A cysteine sits at the end of a helix in the bifunctional dihydrofolate reductase-thymidylate synthase of Dinophyceae, with an isoleucine and a proline just beyond it. This small nonpolar patch is the center of the site our nanobody covers. The structures and binding effects described here are a model's predictions, plausible but never measured.

The target sequence: MALQAPLEIRIITCMCSRSRLIGLRGDLPWRLAPDLAHFRQLTAGGAALIGRKSYEEALQTHPSGLTSSPVCVLTRSGNFSRSDGTVVTASSVKQGLQTMQCIPRPLSGIVWVMGGAEIFREALSSAKAISMTLITDGFDSQAAGVDEPDAEAVYFPAEWQEFFEPDEACSGESHFDPDSGLTYEFREFVARRARVTDGD

The starting nanobody: QVQLQESGGGLVQAGGSLRLSCAASAADLSKMVNGWYRQAPGKERAAAAAALPDGATFAADSVKGRFTISRDNAKNTVYLQMNSLKPEDTAVYYCAALDLSPDLKMYWGQGTQVTVSS

In silico complex, binder last:
Amino acid sequence: MALQAPLEIRIITCMCSRSRLIGLRGDLPWRLAPDLAHFRQLTAGGAALIGRKSYEEALQTHPSGLTSSPVCVLTRSGNFSRSDGTVVTASSVKQGLQTMQCIPRPLSGIVWVMGGAEIFREALSSAKAISMTLITDGFDSQAAGVDEPDAEAVYFPAEWQEFFEPDEACSGESHFDPDSGLTYEFREFVARRARVTDGD
Amino acid sequence: QVQLQESGGGLVQAGGSLRLSCAASAADLSKMVNGWYRQAPGKERAAAAAALPDGATFAADSVKGRFTISRDNAKNTVYLQMNSLKPEDTAVYYCAALDLSPDLKMYWGQGTQVTVSS
Repeated sequence: MALQAPLEIRIITCMCSRSRLIGLRGDLPWRLAPDLAHFRQLTAGGAALIGRKSYEEALQTHPSGLTSSPVCVLTRSGNFSRSDGTVVTASSVKQGLQTMQCIPRPLSGIVWVMGGAEIFREALSSAKAISMTLITDGFDSQAAGVDEPDAEAVYFPAEWQEFFEPDEACSGESHFDPDSGLTYEFREFVARRARVTDGD
Repeated sequence: QVQLQESGGGLVQAGGSLRLSCAASAADLSKMVNGWYRQAPGKERAAAAAALPDGATFAADSVKGRFTISRDNAKNTVYLQMNSLKPEDTAVYYCAALDLSPDLKMYWGQGTQVTVSS
């Protein structure tokens, strides 16, 4: 019995390269218009898997909604009520991925994992790639109040490099955004292979 | 033992309509992800339409506007209304149900043939 191919799981995020910061006070720590455009371009035609808080944050950045469809929102309460045929809910990453496999395949065949940190951590072992915007300069964590008690700082999982290595086929050009004052790179990472016997 | 039984397939001329039914025993379809899959000769089985417990529905781009999935919870039955049928819709159609319990078990019917003549 031949089934449709498994969806490819990929992670997409924007983080401070030095600290791994990805969220602050329930929002992005920065506004980087080139990253917003990049995110929308990459995720178009795919499906999304995202935690409830991260989804609410994403709607502040994307008032017209995400370019992925469907969007699977992970919530433990089951009280998230958006069921308009473009948003579905699931109670775990595993349930979300299996549900996405059971509905008509998104055009790209990709499920984009969009956060938050716990969702990213759960996806590290199953994702095949990360599309990462690295903020390499221009973010002042002290001025942003990252260490304050009310910061609600969120970080990309510290162990991520145990699972991923740079994609040798992609160059990482440095860019400067004058509106935000940030220096950033678009980087691609691929899952580290398990030890393989075909290396000869 | 969960069983899914499809019915309503057959031969139809292009432009015609069919309604597929999938009745379940030993399972409550209203709490499951319900789907209709199809497999054309030489192709992989792919989802054509799906319905979630919260009422959200999905249709593949190739059938959007022509196929409608629906559910009658009182009869524990899922339907696929297929309108404006085309020869490329010719396939075996399978009812499927994903149990959303932690085991995430998937159940399949035996399939019903739909043939669309030009």

Numbering runs sequentially along each chain, not by an antibody scheme. At the start, the nanobody's Tyr37, Leu98 and Met106 surround target Cys102, while Phe58 in CDR2 covers target Ile103 and Pro104. Each round modifies the best design so far.

Round one puts valine in place of Ala56, in CDR2, and the replacement is predicted to be harmless, scoring about level with the start. Alanine grazes target Ser83 and Gly85, whereas valine rests against target Arg82. The new contact brings no evident advantage, so alanine stays.

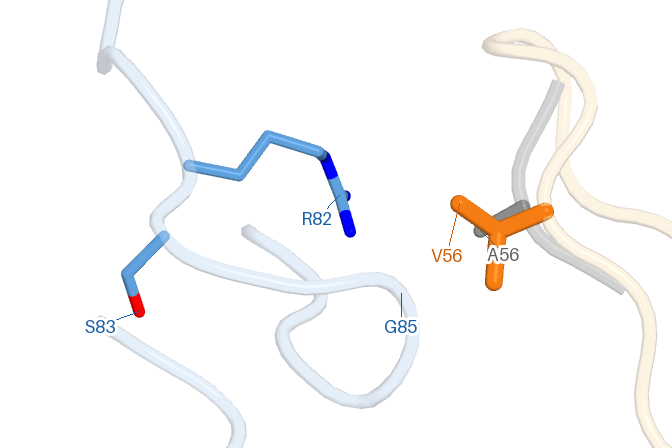
Valine (orange) in place of Ala56 (gray), with target Arg82, Ser83 and Gly85 in blue. Dashes in these pictures mark polar contacts in a single prediction; the text counts only contacts that most of the models share.

Threonine in place of Val33, in CDR1, scores far below the start. Valine only brushes target Thr99 and Cys102, yet with threonine the model cannot place the nanobody reliably. The two side chains are similar in shape, so the hydroxyl may be unwelcome here.

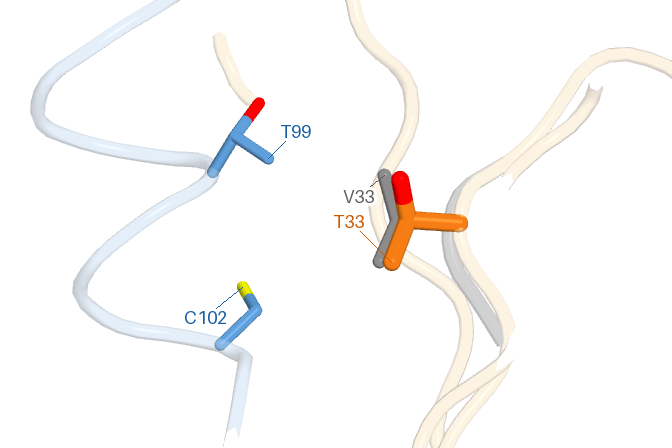
Threonine in place of Val33, overlaid on the earlier design's pose, with target Thr99 and Cys102.

With threonine in place of Asn34, the nanobody is more likely to bind, by the model. Neither residue keeps in contact with the target. Elsewhere, nanobody Leu52 gains target Thr99, and nanobody Met106 moves from target Cys102 to Leu3. The effect looks indirect, perhaps because threonine suits the local backbone. This becomes the best design so far, and Thr34 carries forward.

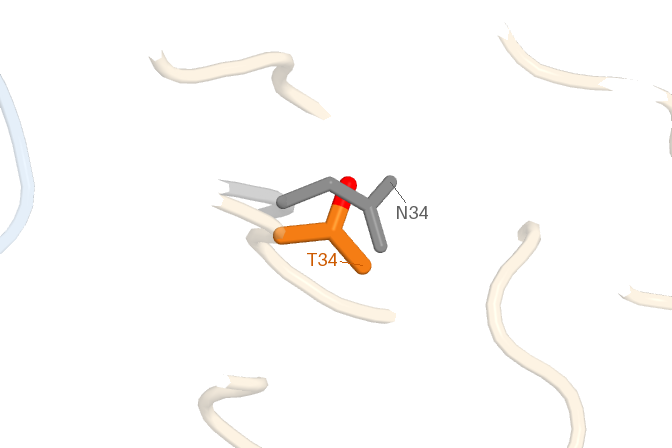
Threonine in place of Asn34, with no target residue near enough to draw.

Glutamate in place of Ser101, in CDR3, is predicted to be very harmful. Neither side chain has a lasting target contact, but nanobody Tyr37 and Met106 leave target Leu3, and nanobody Asp54 loses its hydrogen bond to target Ser81. Other contacts form, including a backbone hydrogen bond, so the size of the drop is hard to explain.

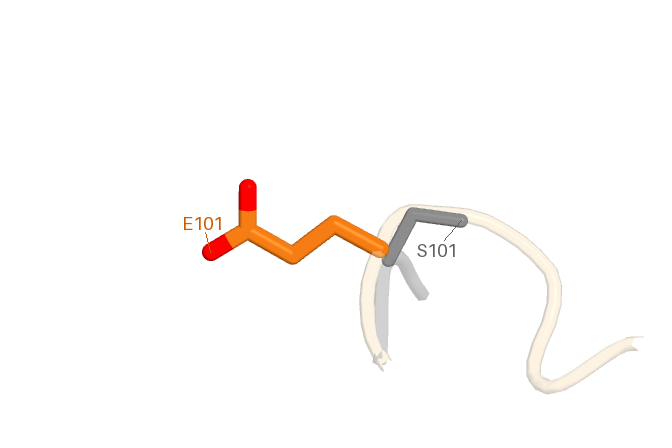
Glutamate in place of Ser101, with no target residue within drawing range.

Round five tries leucine in place of Phe58, which scores below the best design so far. The ring spans target Pro70, Gly85, Val88, Ile103 and Pro104. Leucine keeps the prolines and the isoleucine but misses the rest, and nanobody Ala60 comes away from target Pro104. Being hydrophobic is apparently not enough, as this patch seems to need a broad, flat side chain.

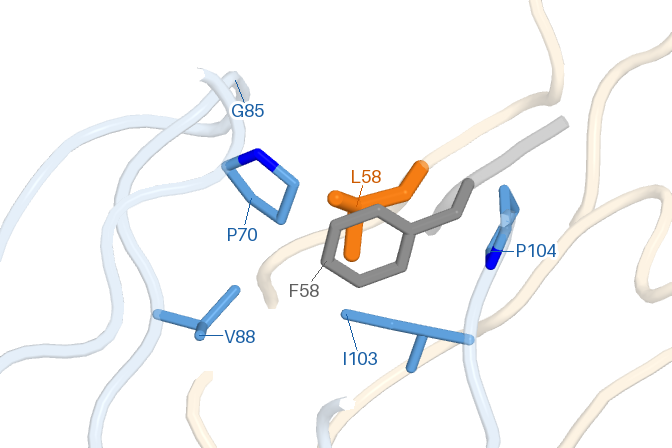
Leucine in place of Phe58, with target Pro70, Gly85, Val88, Ile103 and Pro104.

Histidine in place of Leu98 makes binding much less likely, by the model. Leucine lies against target Gln98 and Cys102, and histidine retains only the cysteine. Packing also disappears between nanobody Tyr37 and that cysteine, and between nanobody Leu100 and target Gln95. A polar ring probably fits this central spot poorly and unsettles its neighbors.

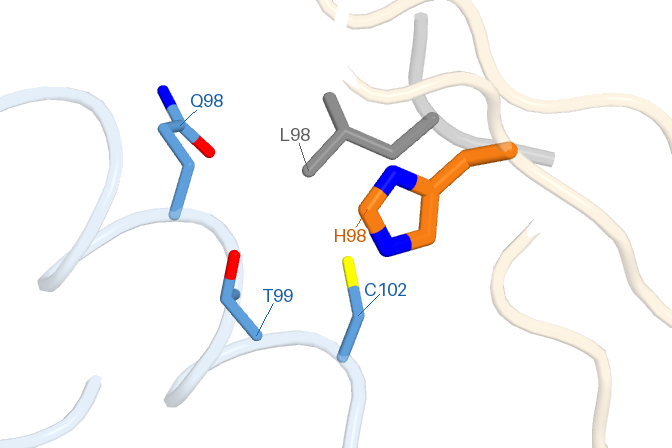
Histidine in place of Leu98, beside target Gln98, Thr99 and Cys102.

Next comes glycine in place of the nanobody's Pro102, and it scores far below the best design so far. Neither residue holds on to the target. The framework gains contacts near the target's N-terminus, while others with target Leu3 and Thr99 vanish. Glycine may leave CDR3 too flexible, though the contacts alone cannot show that.

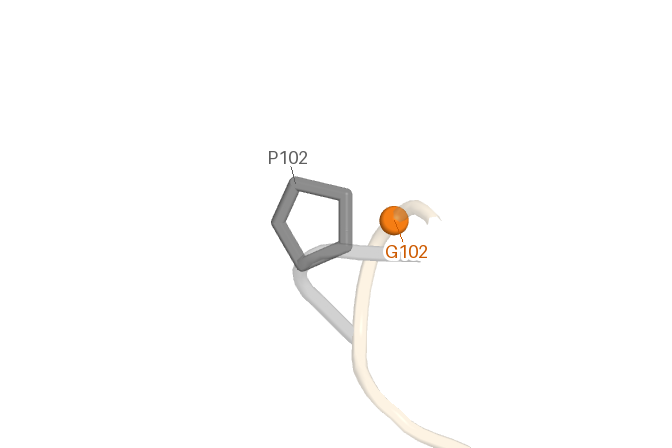
Glycine in place of Pro102, with no target residue close enough to show.

Round eight combines isoleucine in place of Leu52 with isoleucine in place of Leu104, and the pair is predicted to be very harmful. Nanobody Leu52 normally meets target Val88 and Thr99, while Leu104 lies along target Lys94, Gln95 and Gln98. The variant yields no trustworthy complex. Branching closer to the backbone may spoil the fit at either position.

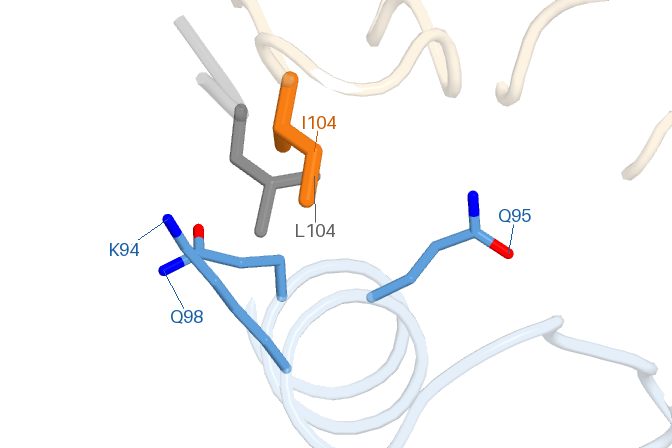
Isoleucine in place of Leu104, with target Lys94, Gln95 and Gln98.

Serine in place of Leu98, together with asparagine in place of Leu104, scores below the best design so far. Serine loses target Gln98 and scarcely reaches Cys102. Asparagine keeps target Gln98 but gives up Lys94 and Gln95. Both replacements remove nonpolar surface from against the helix, a likely cost that cannot be divided between them.

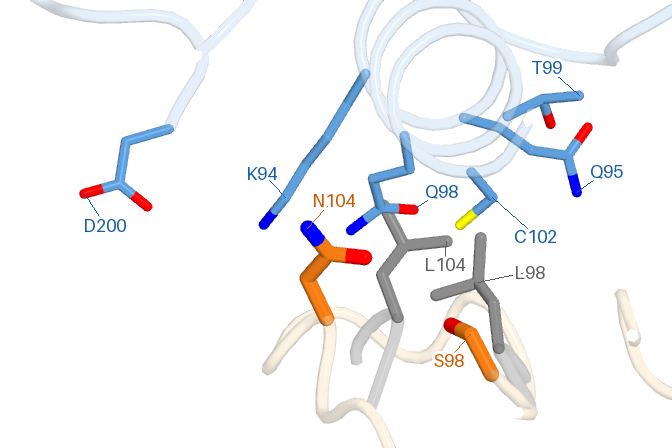
Serine in place of Leu98 and asparagine in place of Leu104, with target residues including Lys94, Gln95, Gln98 and Cys102.

On its own, threonine in place of Leu104 leaves the nanobody far less likely to bind, by the model. Where leucine covered target Lys94, Gln95 and Gln98, there is now no dependable arrangement to inspect. Those target side chains have polar tips on hydrocarbon stems, and leucine plausibly covers the stems better than short, polar threonine.

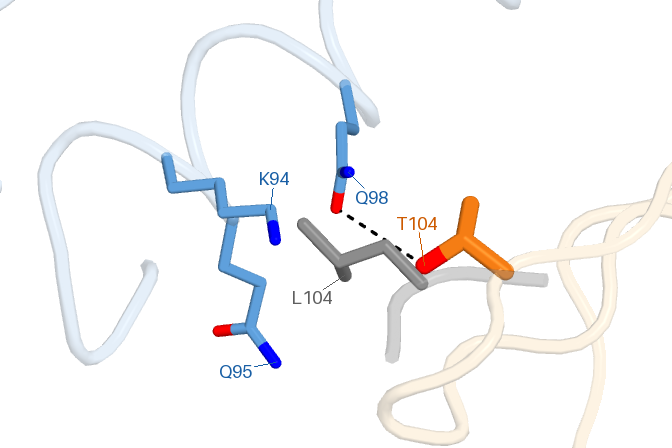
Threonine in place of Leu104, near target Lys94, Gln95 and Gln98.

Tyrosine in place of Phe58 and glutamine in place of Leu100 together score far below the best design so far. Beforehand, the phenylalanine covers the patch around target Ile103, and the leucine touches target Gln95 and hydrogen bonds to it through its own backbone. Afterward, the model is unsure where the nanobody sits. Added polarity at either position could be responsible.

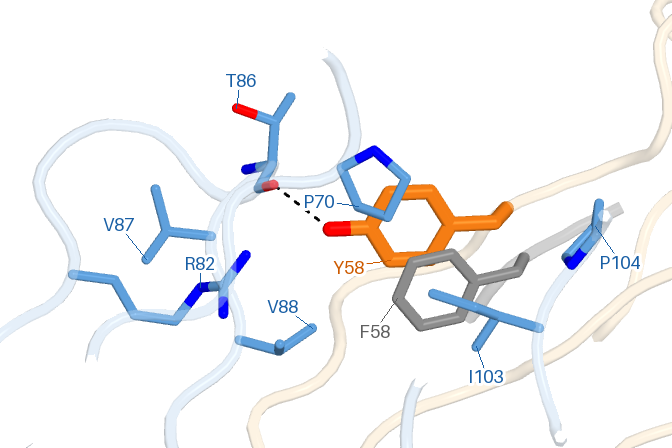
Tyrosine in place of Phe58, with target residues including Pro70, Val88, Ile103 and Pro104.

Round twelve pairs glutamine in place of Phe58 with tyrosine in place of Leu98, a combination predicted to be very harmful. The original residues cover the stretch from target Cys102 to Pro104, and without them no convincing complex emerges. Polarity at one position and bulk at the other are both suspects.

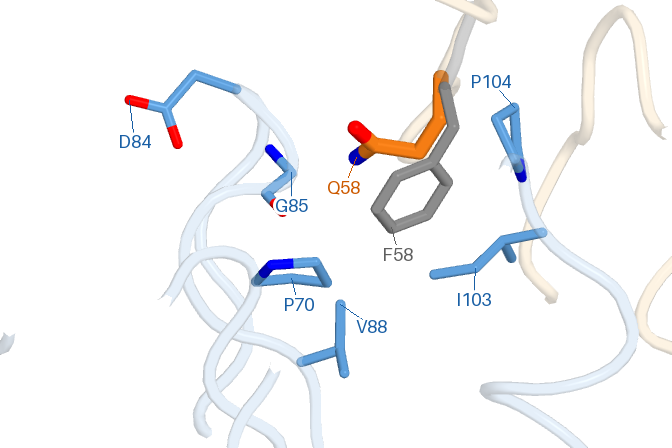
Glutamine in place of Phe58, overlaid on the earlier design's pose, with target residues including Pro70, Val88, Ile103 and Pro104.

With glycine in place of Leu104, the design scores far below the best so far. The position loses its hold on target Lys94, Gln95 and Gln98, and no contact is lost elsewhere. That points to the leucine side chain itself, although a looser loop could contribute.

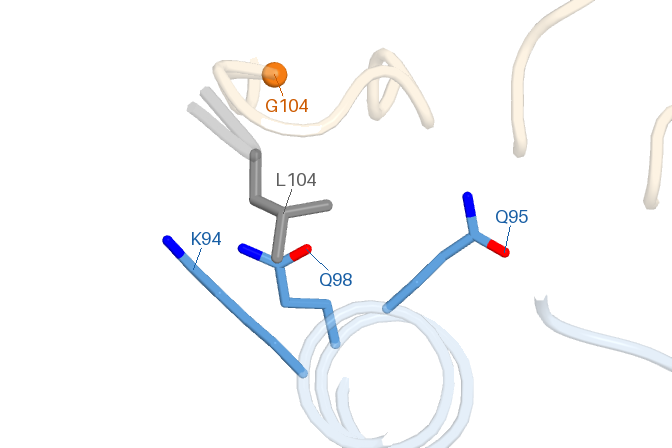
Glycine in place of Leu104, with target Lys94, Gln95 and Gln98.

Phenylalanine in place of Ala56, along with isoleucine in place of Leu100, makes binding much less likely, by the model. Alanine only skimmed the target loop, and the new ring leans on its Arg82. Isoleucine still touches target Gln95 but lacks leucine's backbone hydrogen bond. Nanobody Leu52, Asp54 and Phe58 also shed contacts, which might reflect crowding in CDR2, but neither replacement is tested alone.

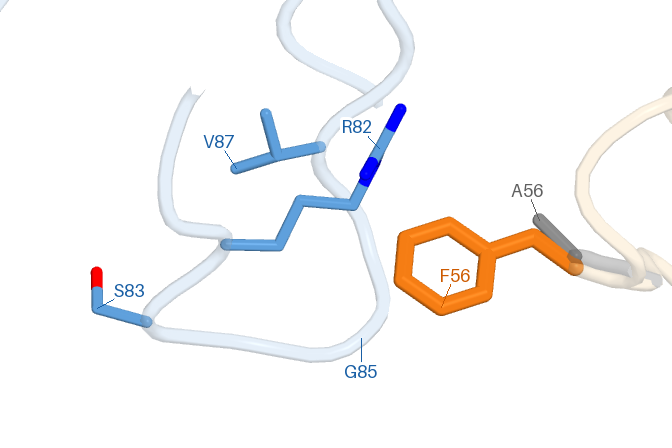
Phenylalanine in place of Ala56, with target Arg82, Ser83, Gly85 and Val87.

Tyrosine in place of Phe58, this time alone, is predicted to be very harmful. It gains a hydrogen bond to the backbone of target Gly85 and stays on Ile103 and Pro104, but loses Pro70 and Val88. Accommodating the hydroxyl seems to draw the ring off part of the nonpolar patch, so a new hydrogen bond can be a poor trade.

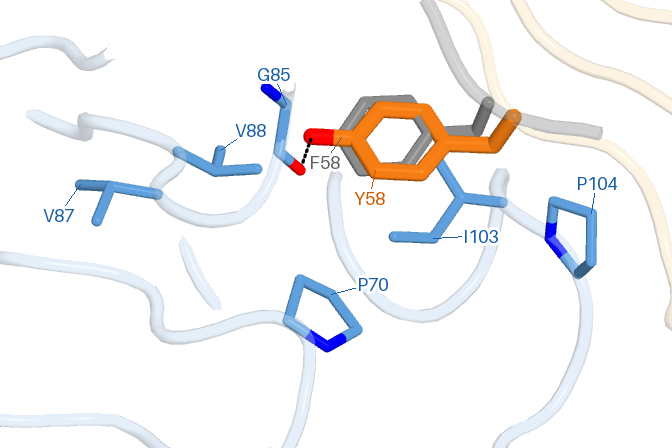
Tyrosine in place of Phe58, with target Pro70, Gly85, Val87, Val88, Ile103 and Pro104.

Asparagine in place of Pro102, with serine in place of Met106, scores above the best design so far. Nanobody position 102 still has no steady target contact, and serine gives up methionine's contact with target Leu3. Nanobody Leu98 shifts from target Gln98 to Leu3, while nanobody Val33 settles on target Cys102. Nanobody Leu100 gains target Gln98 but loses its hydrogen bond to Gln95. CDR3 appears to reseat itself, though neither replacement can take sole credit. Both are kept.

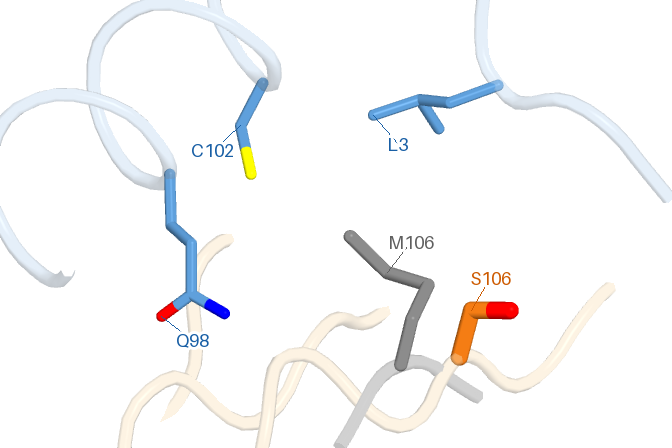
Serine in place of Met106, with target Leu3, Gln98 and Cys102.

The best design overall carries Thr34, Asn102 and Ser106. It scores far above the start, and the model is confident in its interface.

Its sequence: QVQLQESGGGLVQAGGSLRLSCAASAADLSKMVTGWYRQAPGKERAAAAAALPDGATFAADSVKGRFTISRDNAKNTVYLQMNSLKPEDTAVYYCAALDLSNDLKSYWGQGTQVTVSS

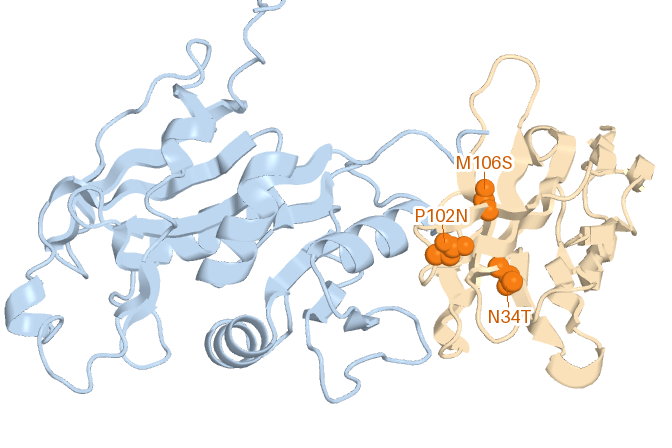
The final complex, with the target pale blue, the nanobody pale orange and the side chains that differ from the start as orange spheres.

The predictions favor a nonpolar center over target Cys102, Ile103 and Pro104. Nanobody position 58 prefers phenylalanine to either leucine or tyrosine. Leucines at 98 and 104 and valine at 33 suit the target helix, while nanobody Tyr37 hydrogen bonds to the cysteine's backbone. Nanobody Leu52 and Leu100 add packing, though they are changed only in paired replacements. At the rim, nanobody Asp103 forms a salt bridge with target Lys94, Asp54 hydrogen bonds to target Ser81, and Arg45 and Trp108 hold the target's N-terminus, all contacts whose importance is untested.

The model disfavors polar or smaller replacements in that center, glycine at nanobody positions 102 and 104, and glutamate at 101. Its gains come from residues with no steady target contact of their own: threonine at 34, and asparagine at 102 together with serine at 106. For this target, the predicted route to better binding is to keep the hydrophobic contacts and adjust the residues around them.